Computed Rounds of Nanobody Design Against a Lipocalin-like Domain Protein

The target is a lipocalin-like domain protein from Rhodobacterales, and the sequence used may be only one domain of it. The binder is a nanobody, a single-domain antibody of 113 residues. Residues in both chains are numbered sequentially, so binder positions may differ from standard antibody numbering.

Target sequence: MLVALLAGCAAPSLPRAPLPLRNPTAPVASQLDATLARLSGDWVVVQGAGMAPGTALGFGPGSVRIGGAALPASDTGKGRLMLGGQAVWVHWLDADNRTAAMGDPGGGRVWIMDRTGAPGERLTAAREILSWYGYDLARLEAR

Starting design: QVQLQESGGGLVQAGGSLRLSCAASGNISSIRSMGWYRQAPGKEREFVAAIFSGDYTQYADSVKGRFTISRDNAKNTVYLQMNSLKPEDTAVYYCASGAHTYWGQGTQVTVSS

Backbone model:
């Protein structure tokens, strides 16, 4: 029972293409001091691929709620998480824990999330950091 | 095209300091971020530090607190101030820009005991 709650509503969309969202030969890193505890609380996706803009995330101990679905979450250290059995790296978490750039370095998903949905100048920095790590920014959706 | 030229490498004793420079020329309006990587013999190239719009920075954990990245936008130059150097910092240091589209040729840093 990997994905018990993925009953999609009637979204009329094609499946995501299998092309990776990240250049696999680009150097990549996670932010070593970014922890699940620092991510605690509510977030809204402002741009993403494989994670729609407007999606709400709520991080708690051992769990994350994504768009109403509760999934297990664990911190594997060094800014690397498992969310619902999938690897997610924190590529950037700003010093005030307000804006974060998140991604699967295997290229399955990538997103920028913010506590209020209005990151201001932090959005530009988040986009540049993701580009620095090889993510294809042209594929990010925004509201 | 963007060209990146590193300078400032050399031999230094442990505990010492060096400042690396990376000057960008060419079509520099297409680049917004610049940073440093290093490669020791027999090891993979590893991230050191980068600077982004709004002067947001990222550092590898192994250098945080000892190295400082900065830039002078009037000169299109990024600096890496390296303090409290250790033998483990010995590597060729490469400047990168344009999400790693552009790389310098590298400058050798050697830290002796």
């Amino acid at each position: 029972m990997l994905v018990a709650l993925l009953a999609g509503c009637a979204a009329p969309s094609l499946p995501r293409a299998p092309l990776p969202l990240r250049n696999p030969t680009a150097p990549v890193a996670s932010q070593l001091d970014a922890t699940l505890a620092r991510l605690s609380g509510d977030w809204v996706v402002v741009q993403g691929a494989g994670m729609a803009p407007g999606t709400a995330l709520g991080f708690g101990p051992g769990s994350v709620r994504i768009g109403g679905a509760a999934l297990p979450a664990s911190d594997t250290g060094k800014g690397r998480l498992m969310l619902g059995g999938q690897a997610v790296w924190v590529h950037w978490l700003d010093a005030d824990n307000r804006t974060a750039a998140m991604g699967d370095p295997g290229g399955g998903r990538v997103w920028i999330m913010d506590r209020t949905g209005a990151p201001g100048e932090r959005l530009t920095a988040a986009r540049e950091i993701l580009s620095w790590y090889g993510y294809d920014l042209a594929r990010l959706e925004a509201r | 095209q963007v060209q990146l030229q590193e300078s400032g490498g050399g031999l230094v004793q442990a505990g010492g300091s060096l400042r690396l420079s990376c000057a960008a020329s060419g079509n520099i309006s297409s680049i917004r971020s610049m940073g440093w990587y290093r490669q020791a013999p027999g090891k993979e190239r590893e991230f050191v530090a980068a600077i982004f719009s709004g002067d947001y920075t990222q550092y590898a954990d192994s250098v945080k607190g000892r190295f400082t990245i900065s830039r002078d936008n009037a000169k299109n130059t990024v600096y890496l101030q390296m303090n409290s150097l250790k033998p483990e910092d010995t590597a060729v240091y490469y400047c990168a820009s344009g999400a790693h589209t552009y790389w310098g040729q590298g400058t050798q840093v050697t830290v002796s005991s």

The site on the target was rich in aromatic and nonpolar side chains. W132 lay at its center, with W92, A125, I129 and Y133 nearby, P27 and L32 toward the edge, and the acidic E128 among them. In the starting design, CDR2 of the binder covered much of this surface. F52 packed against E128, I129 and W132, while Y56 lay on W92 and A125. S53 hydrogen-bonded to E128 through both its backbone and its side chain, and Q58 hydrogen-bonded to the backbone of H91 and to Y133. From CDR1, R32 touched E128 and S33 touched W132; from CDR3, H100 rested on P27 and W132.

All structures and all changes in binding described here were computed, not measured. Whether any of these designs binds in reality is unknown.

1. Round 1 applied Y56R/Q58I, both in CDR2, to the starting design. The pair is predicted to bind far worse, and the starting design remained the best design so far. Y56 had packed on W92 and A125 of the target, and Q58 had held H91 and Y133 by hydrogen bonds while touching I129. The model no longer placed the binder reliably, so no new contacts can be read. Isoleucine cannot make the hydrogen bonds of glutamine, which may have contributed, but the two swaps were not separated.

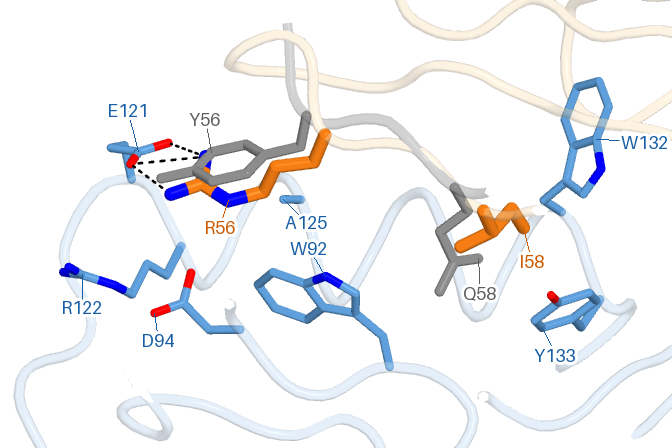
Close-up of Y56R and Q58I, with the old side chains in gray, the new ones in orange and target residues including W92, A125, W132 and Y133 in blue. Dashes in these pictures mark polar contacts in a single prediction; a bond that most other predictions lack is treated as absent in the text.

2. Round 2 made F52I/Q58W in CDR2 of the same design. Together they are predicted to bind worse, so neither was kept. I52 still touched E128 and reached A125, but gave up the F52 contacts with I129 and W132. W58 packed on I129 and W132 without the hydrogen bonds of Q58. S53 also lost its hydrogen bonds to E128, and new ones from S33 and Y37 did not make up the difference. A likely reason is that added nonpolar contact did not repay the lost polar contacts.

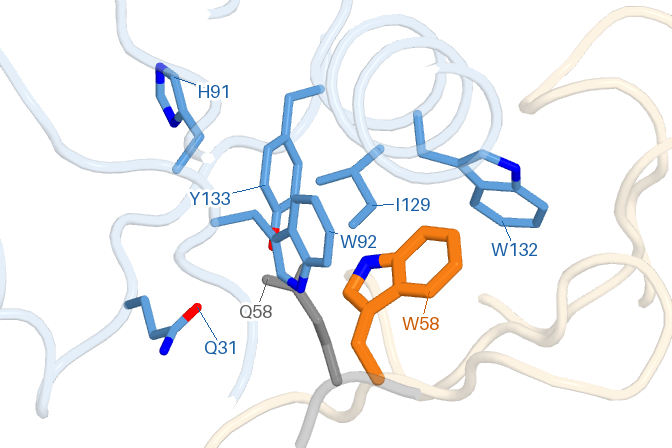
Close-up of Q58W, with target residues including H91, W92, I129, W132 and Y133.

3. In round 3, R32N/M34Y changed two CDR1 positions. This pair is predicted to be harmless, with binding about the same, and the best design so far stayed as it was. R32 had packed on E128, whereas the shorter, uncharged N32 only grazed it. At position 34, methionine and tyrosine alike made no more than marginal contact with W132. The contact from R32 therefore seems to have added little, although an offsetting effect from M34Y cannot be excluded.

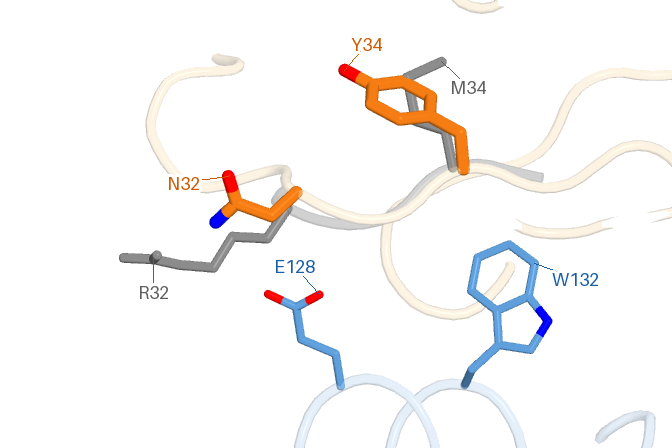
Close-up of R32N and M34Y, with target residues E128 and W132.

4. Round 4 joined S33R in CDR1 to S53N in CDR2. The result is predicted to be strongly harmful, and both swaps were dropped. S33 had sat against W132, and S53 had hydrogen-bonded to E128 through backbone and side chain. With both replaced, the binder had no dependable position in the model. Each swap removed a small side chain bearing a hydroxyl, which may be what this part of the site favors, but the round cannot say which loss mattered more.

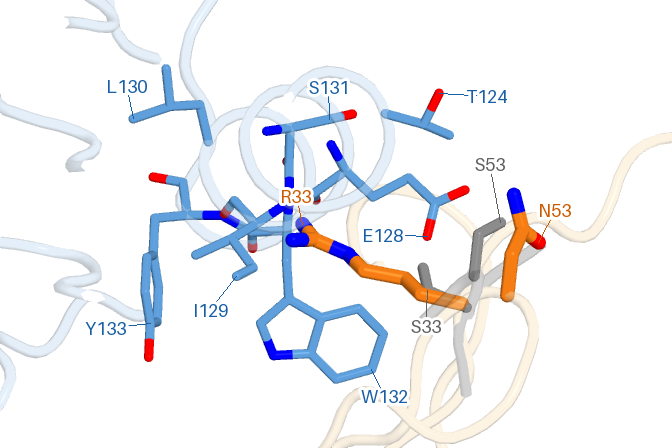
Close-up of S33R and S53N, the variant laid onto the earlier design's pose, with target residues including E128, I129 and W132.

5. Round 5 combined S33T in CDR1 with Y56R and Y59W in CDR2. The trio is predicted to bind better, and it became the best design so far. T33 kept the contact with W132 and added a hydrogen bond to E128. R56 packed on W92 and A125, as Y56 had. W59 made only a marginal contact with L32, where Y59 had made no steady one, and F47 of the framework now packed on A29. The extra hydrogen bond from T33 is a plausible source of the gain, but the three swaps were not tried apart.

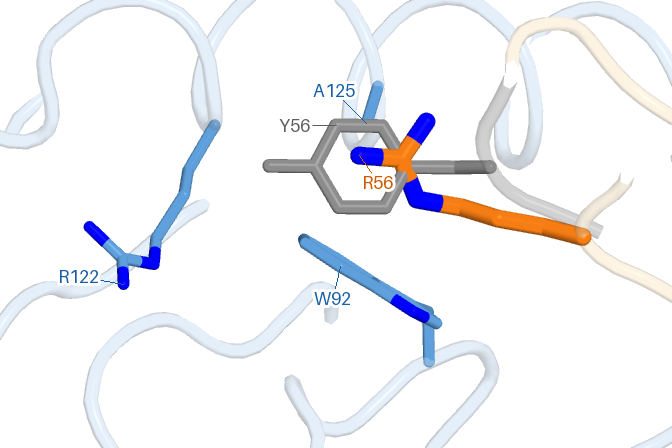
Close-up of Y56R, with target residues W92, R122 and A125.

6. M34S/F52L was the change in round 6. The pair is predicted to bind far worse, and the best design so far was left intact. M34 had hardly met W132, while F52 had packed on E128, I129 and W132. The model gave no trustworthy placement for the new side chains. Leucine is nonpolar but not aromatic, so poorer packing against W132 may be part of the cause; M34S was not separated from it.

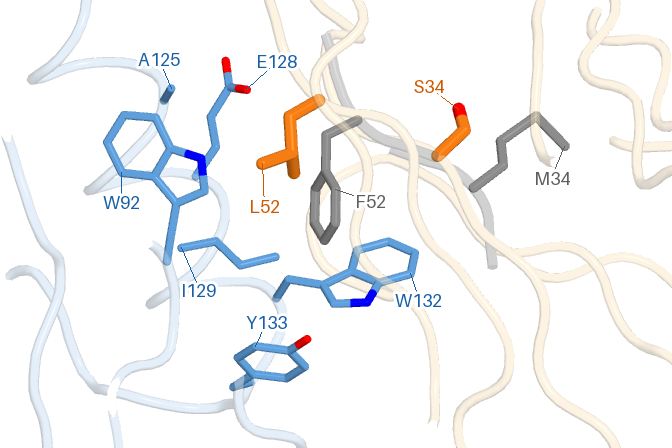
Close-up of F52L and M34S, with target residues including E128, I129, W132 and Y133.

7. Round 7 brought in T33I, R56Y and Q58M together. They are predicted to be strongly harmful, and none was carried forward. T33 had hydrogen-bonded to E128, and Q58 to the H91 backbone and Y133; R56 had packed on W92 and A125. The modelled binding position became uncertain. Isoleucine and methionine cannot replace those hydrogen bonds, which is the likeliest reason. R56Y only restored the tyrosine of the starting design.

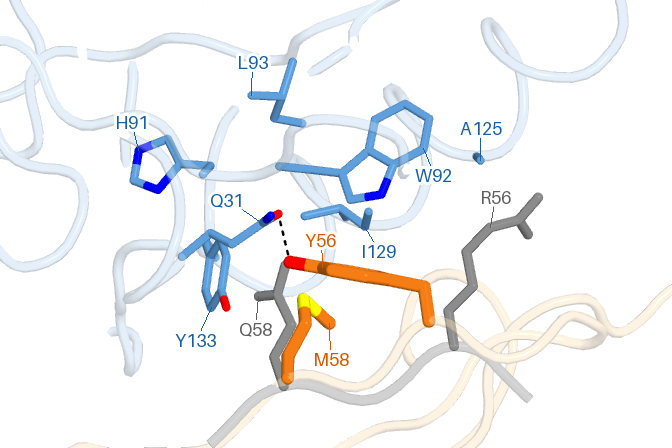
Close-up of Q58M and R56Y, with target residues including H91, W92, A125 and Y133.

8. Round 8 paired F52V with Q58I. Here the combination is predicted to be harmless, with no clear change, and the best design so far was retained. V52 touched A125, E128 and I129 but no longer W132. I58 packed on I129, W132 and Y133 in place of the hydrogen bonds of Q58. T33 lost its hydrogen bond to E128, and R56 came near R122, a like charge. The added nonpolar contact may have balanced these losses.

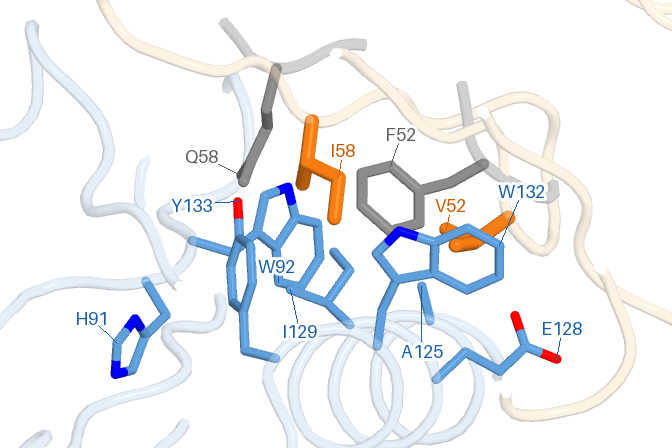
Close-up of Q58I and F52V, with target residues including H91, I129, W132 and Y133.

9. In round 9, F52V returned with T101D in CDR3. This pair is predicted to bind far worse, and the design beneath it was kept. F52 had packed on E128, I129 and W132, while T101 had no steady contact with the target. No reliable pose emerged for the variant. Since F52V had been harmless beside Q58I in the same design, T101D comes under suspicion, but the contacts do not explain why it would hurt.

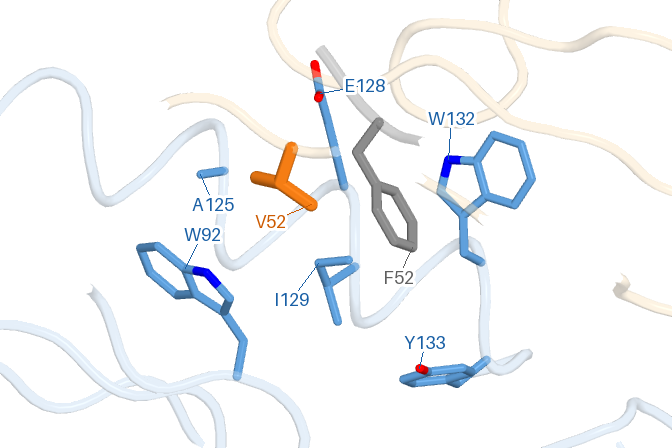
Close-up of F52V, with target residues including A125, E128, I129 and W132.

10. Round 10 introduced A50V/R56F in CDR2. The two are predicted to be helpful together, and they gave a new best design so far. V50 kept the contact of A50 with W132, using a somewhat larger nonpolar side chain. F56 stayed on W92 but left A125, and F52 gained contact with Y133. Fuller nonpolar packing may account for the gain, though the share of each swap is unknown.

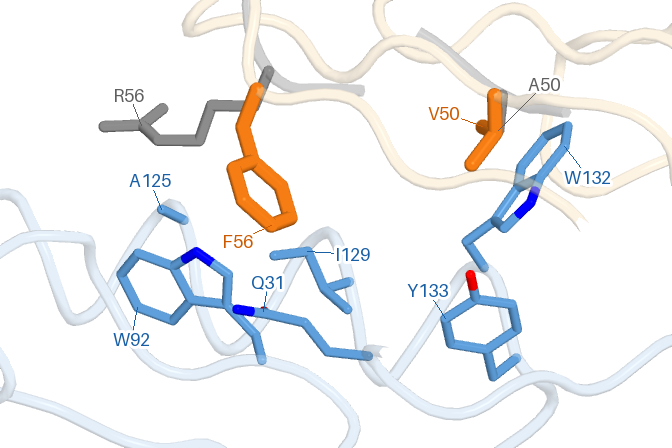
Close-up of R56F and A50V, with target residues including W92, A125, W132 and Y133.

11. Round 11 set S53D beside W59I. The pair is predicted to bind far worse, and it was not adopted. S53 had given E128 two hydrogen bonds; D53 made no steady contact, and neither did I59. The binder shifted on the target, losing the contact of F52 with E128 and the salt bridge from D61 to K78. A new salt bridge from R32 to E121 did not compensate. Loss of the small hydroxyl side chain at 53 is again a plausible cause, with W59I a possible contributor.

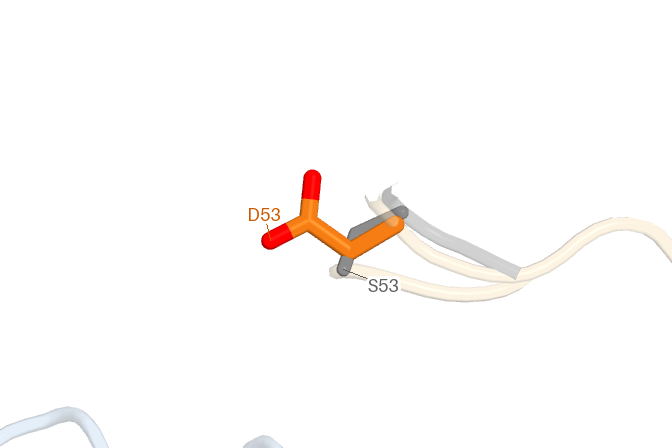
Close-up of S53D, the old binder laid onto the new pose, with no target residue close enough to be drawn.

12. Round 12 repeated F52V/Q58I, now in a design carrying V50 and F56. This time the pair is predicted to be strongly harmful, and the best design so far did not change. F52 had packed on E128, I129, W132 and Y133, and Q58 had hydrogen-bonded to the H91 backbone and Y133. The model could not settle the altered binder on the site. The same swaps had been harmless in round 8, so their effect appears to depend on neighboring residues; the contacts do not show how.

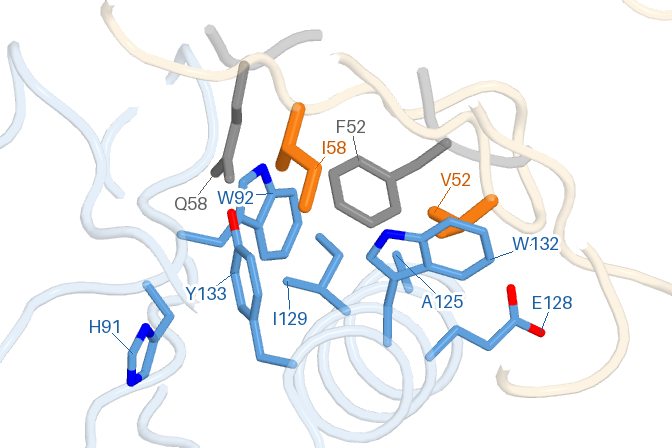
Close-up of F52V and Q58I, with target residues including H91, I129, W132 and Y133.

13. F56R in CDR2 and A99P in CDR3 made up round 13. Together they are predicted to bind better, and the result became the best design so far. R56 held W92 and regained A125, which F56 had not touched. P99 packed on S131, where A99 had only brushed W132. Y37 gained a hydrogen bond to W132, and H100 gained one to its backbone. These added contacts fit the improvement, but the two swaps cannot be credited separately.

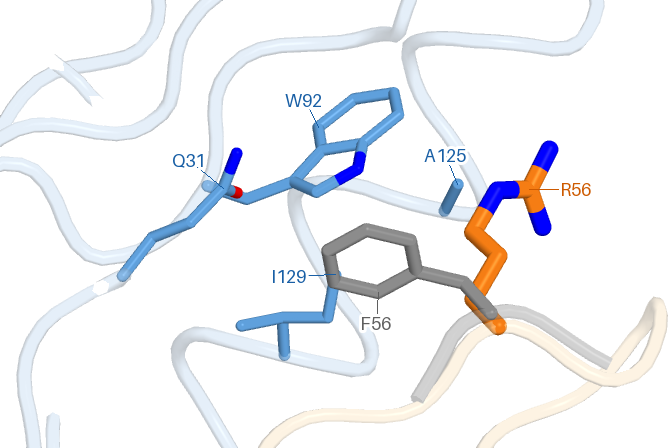
Close-up of F56R, with target residues Q31, W92, A125 and I129.

14. Round 14 changed CDR2 through S53K/Q58Y. The pair is predicted to bind far worse, and it was set aside. K53 made no steady contact, ending both hydrogen bonds from S53 to E128. Y58 packed on A125 and I129 and hydrogen-bonded to E128, but lost H91 and Y133. The binder shifted, T33 lost its hydrogen bond to E128, and D61 came close to D33, a like charge. Lysine's opposite charge to E128 did not rescue position 53, which suggests that the small hydroxyl matters more there than charge.

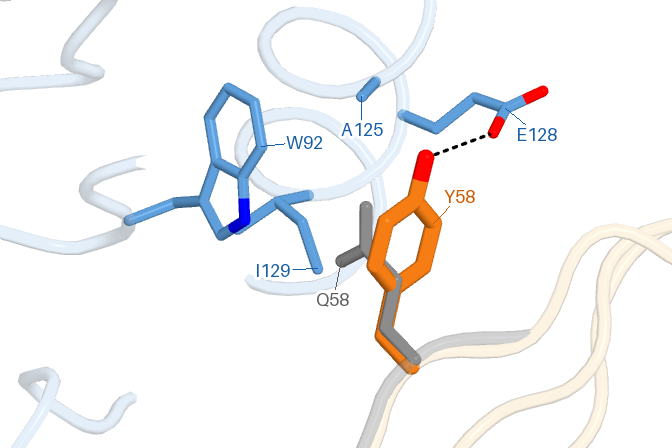
Close-up of Q58Y, the old binder laid onto the new pose, with target residues W92, A125, E128 and I129.

15. Round 15 put G35W in CDR1 together with R56K in CDR2. They are predicted to be strongly harmful as a pair, and the best design so far stood. G35 had lain at the margin of W132, and R56 had packed on W92 and A125. The variant lacked a credible modelled position. Tryptophan is far bulkier than glycine and may not have fitted beside W132; R56K kept the positive charge, but its own effect is unresolved.

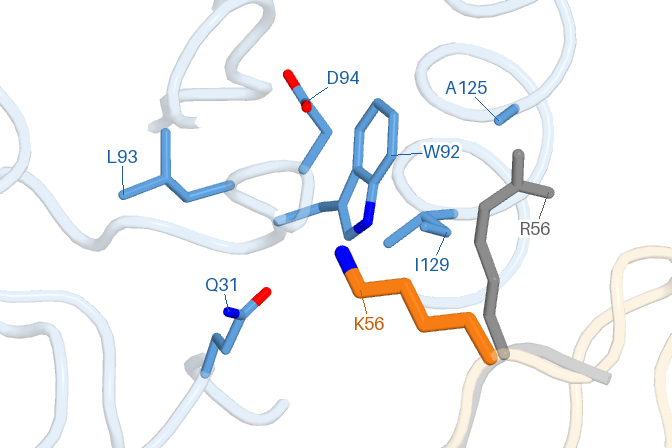
Close-up of R56K, the variant laid onto the earlier design's pose, with target residues including W92, D94, A125 and I129.

The best design overall was the one from round 13, which carries S33T, A50V, Y56R, Y59W and A99P. It is predicted to bind far better than the starting design.

Final design: QVQLQESGGGLVQAGGSLRLSCAASGNISSIRTMGWYRQAPGKEREFVAVIFSGDRTQWADSVKGRFTISRDNAKNTVYLQMNSLKPEDTAVYYCASGPHTYWGQGTQVTVSS

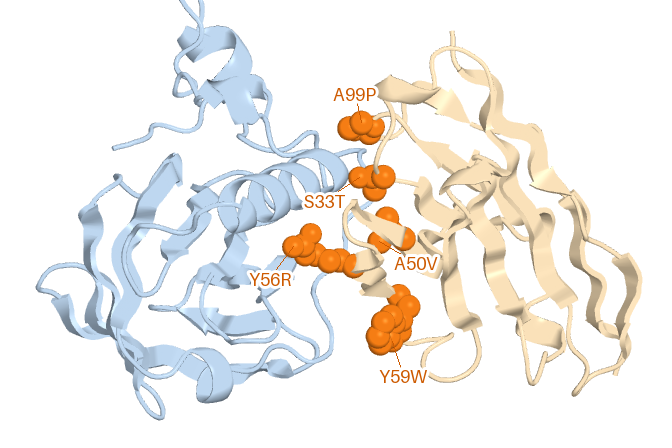
The whole final complex, with the target in pale blue, the binder in pale orange and the side chains that differ from the start as orange spheres.

For this target, the predictions favor a binder that covers W132 and its neighbors with nonpolar and aromatic side chains while keeping a few well-placed polar contacts. F52 is central to that packing: isoleucine, leucine and valine never improved on it, although valine was harmless once. V50 and H100 add contact with W132, and P99 reaches S131. Position 56 should cover W92; tyrosine, arginine and phenylalanine all did so in favored designs, and arginine is in the final one.

The polar positions appear less forgiving. S53 is best left as serine, since asparagine, aspartate and lysine all appeared in strongly harmful pairs. Position 33 seems to suit a small hydroxyl side chain, with threonine in the favored designs and arginine and isoleucine in poor ones. Q58 is best kept for its hydrogen bonds to Y133 and the H91 backbone; tryptophan, methionine and tyrosine came with losses, and isoleucine was harmless in only one of three rounds. At the edge, D61 is worth keeping for its salt bridge to K78.

The predictions also advise against bulk at G35 and an acid at T101, though each was tried only once and beside another swap. Because swaps were always made together, these lessons describe combinations more firmly than single residues.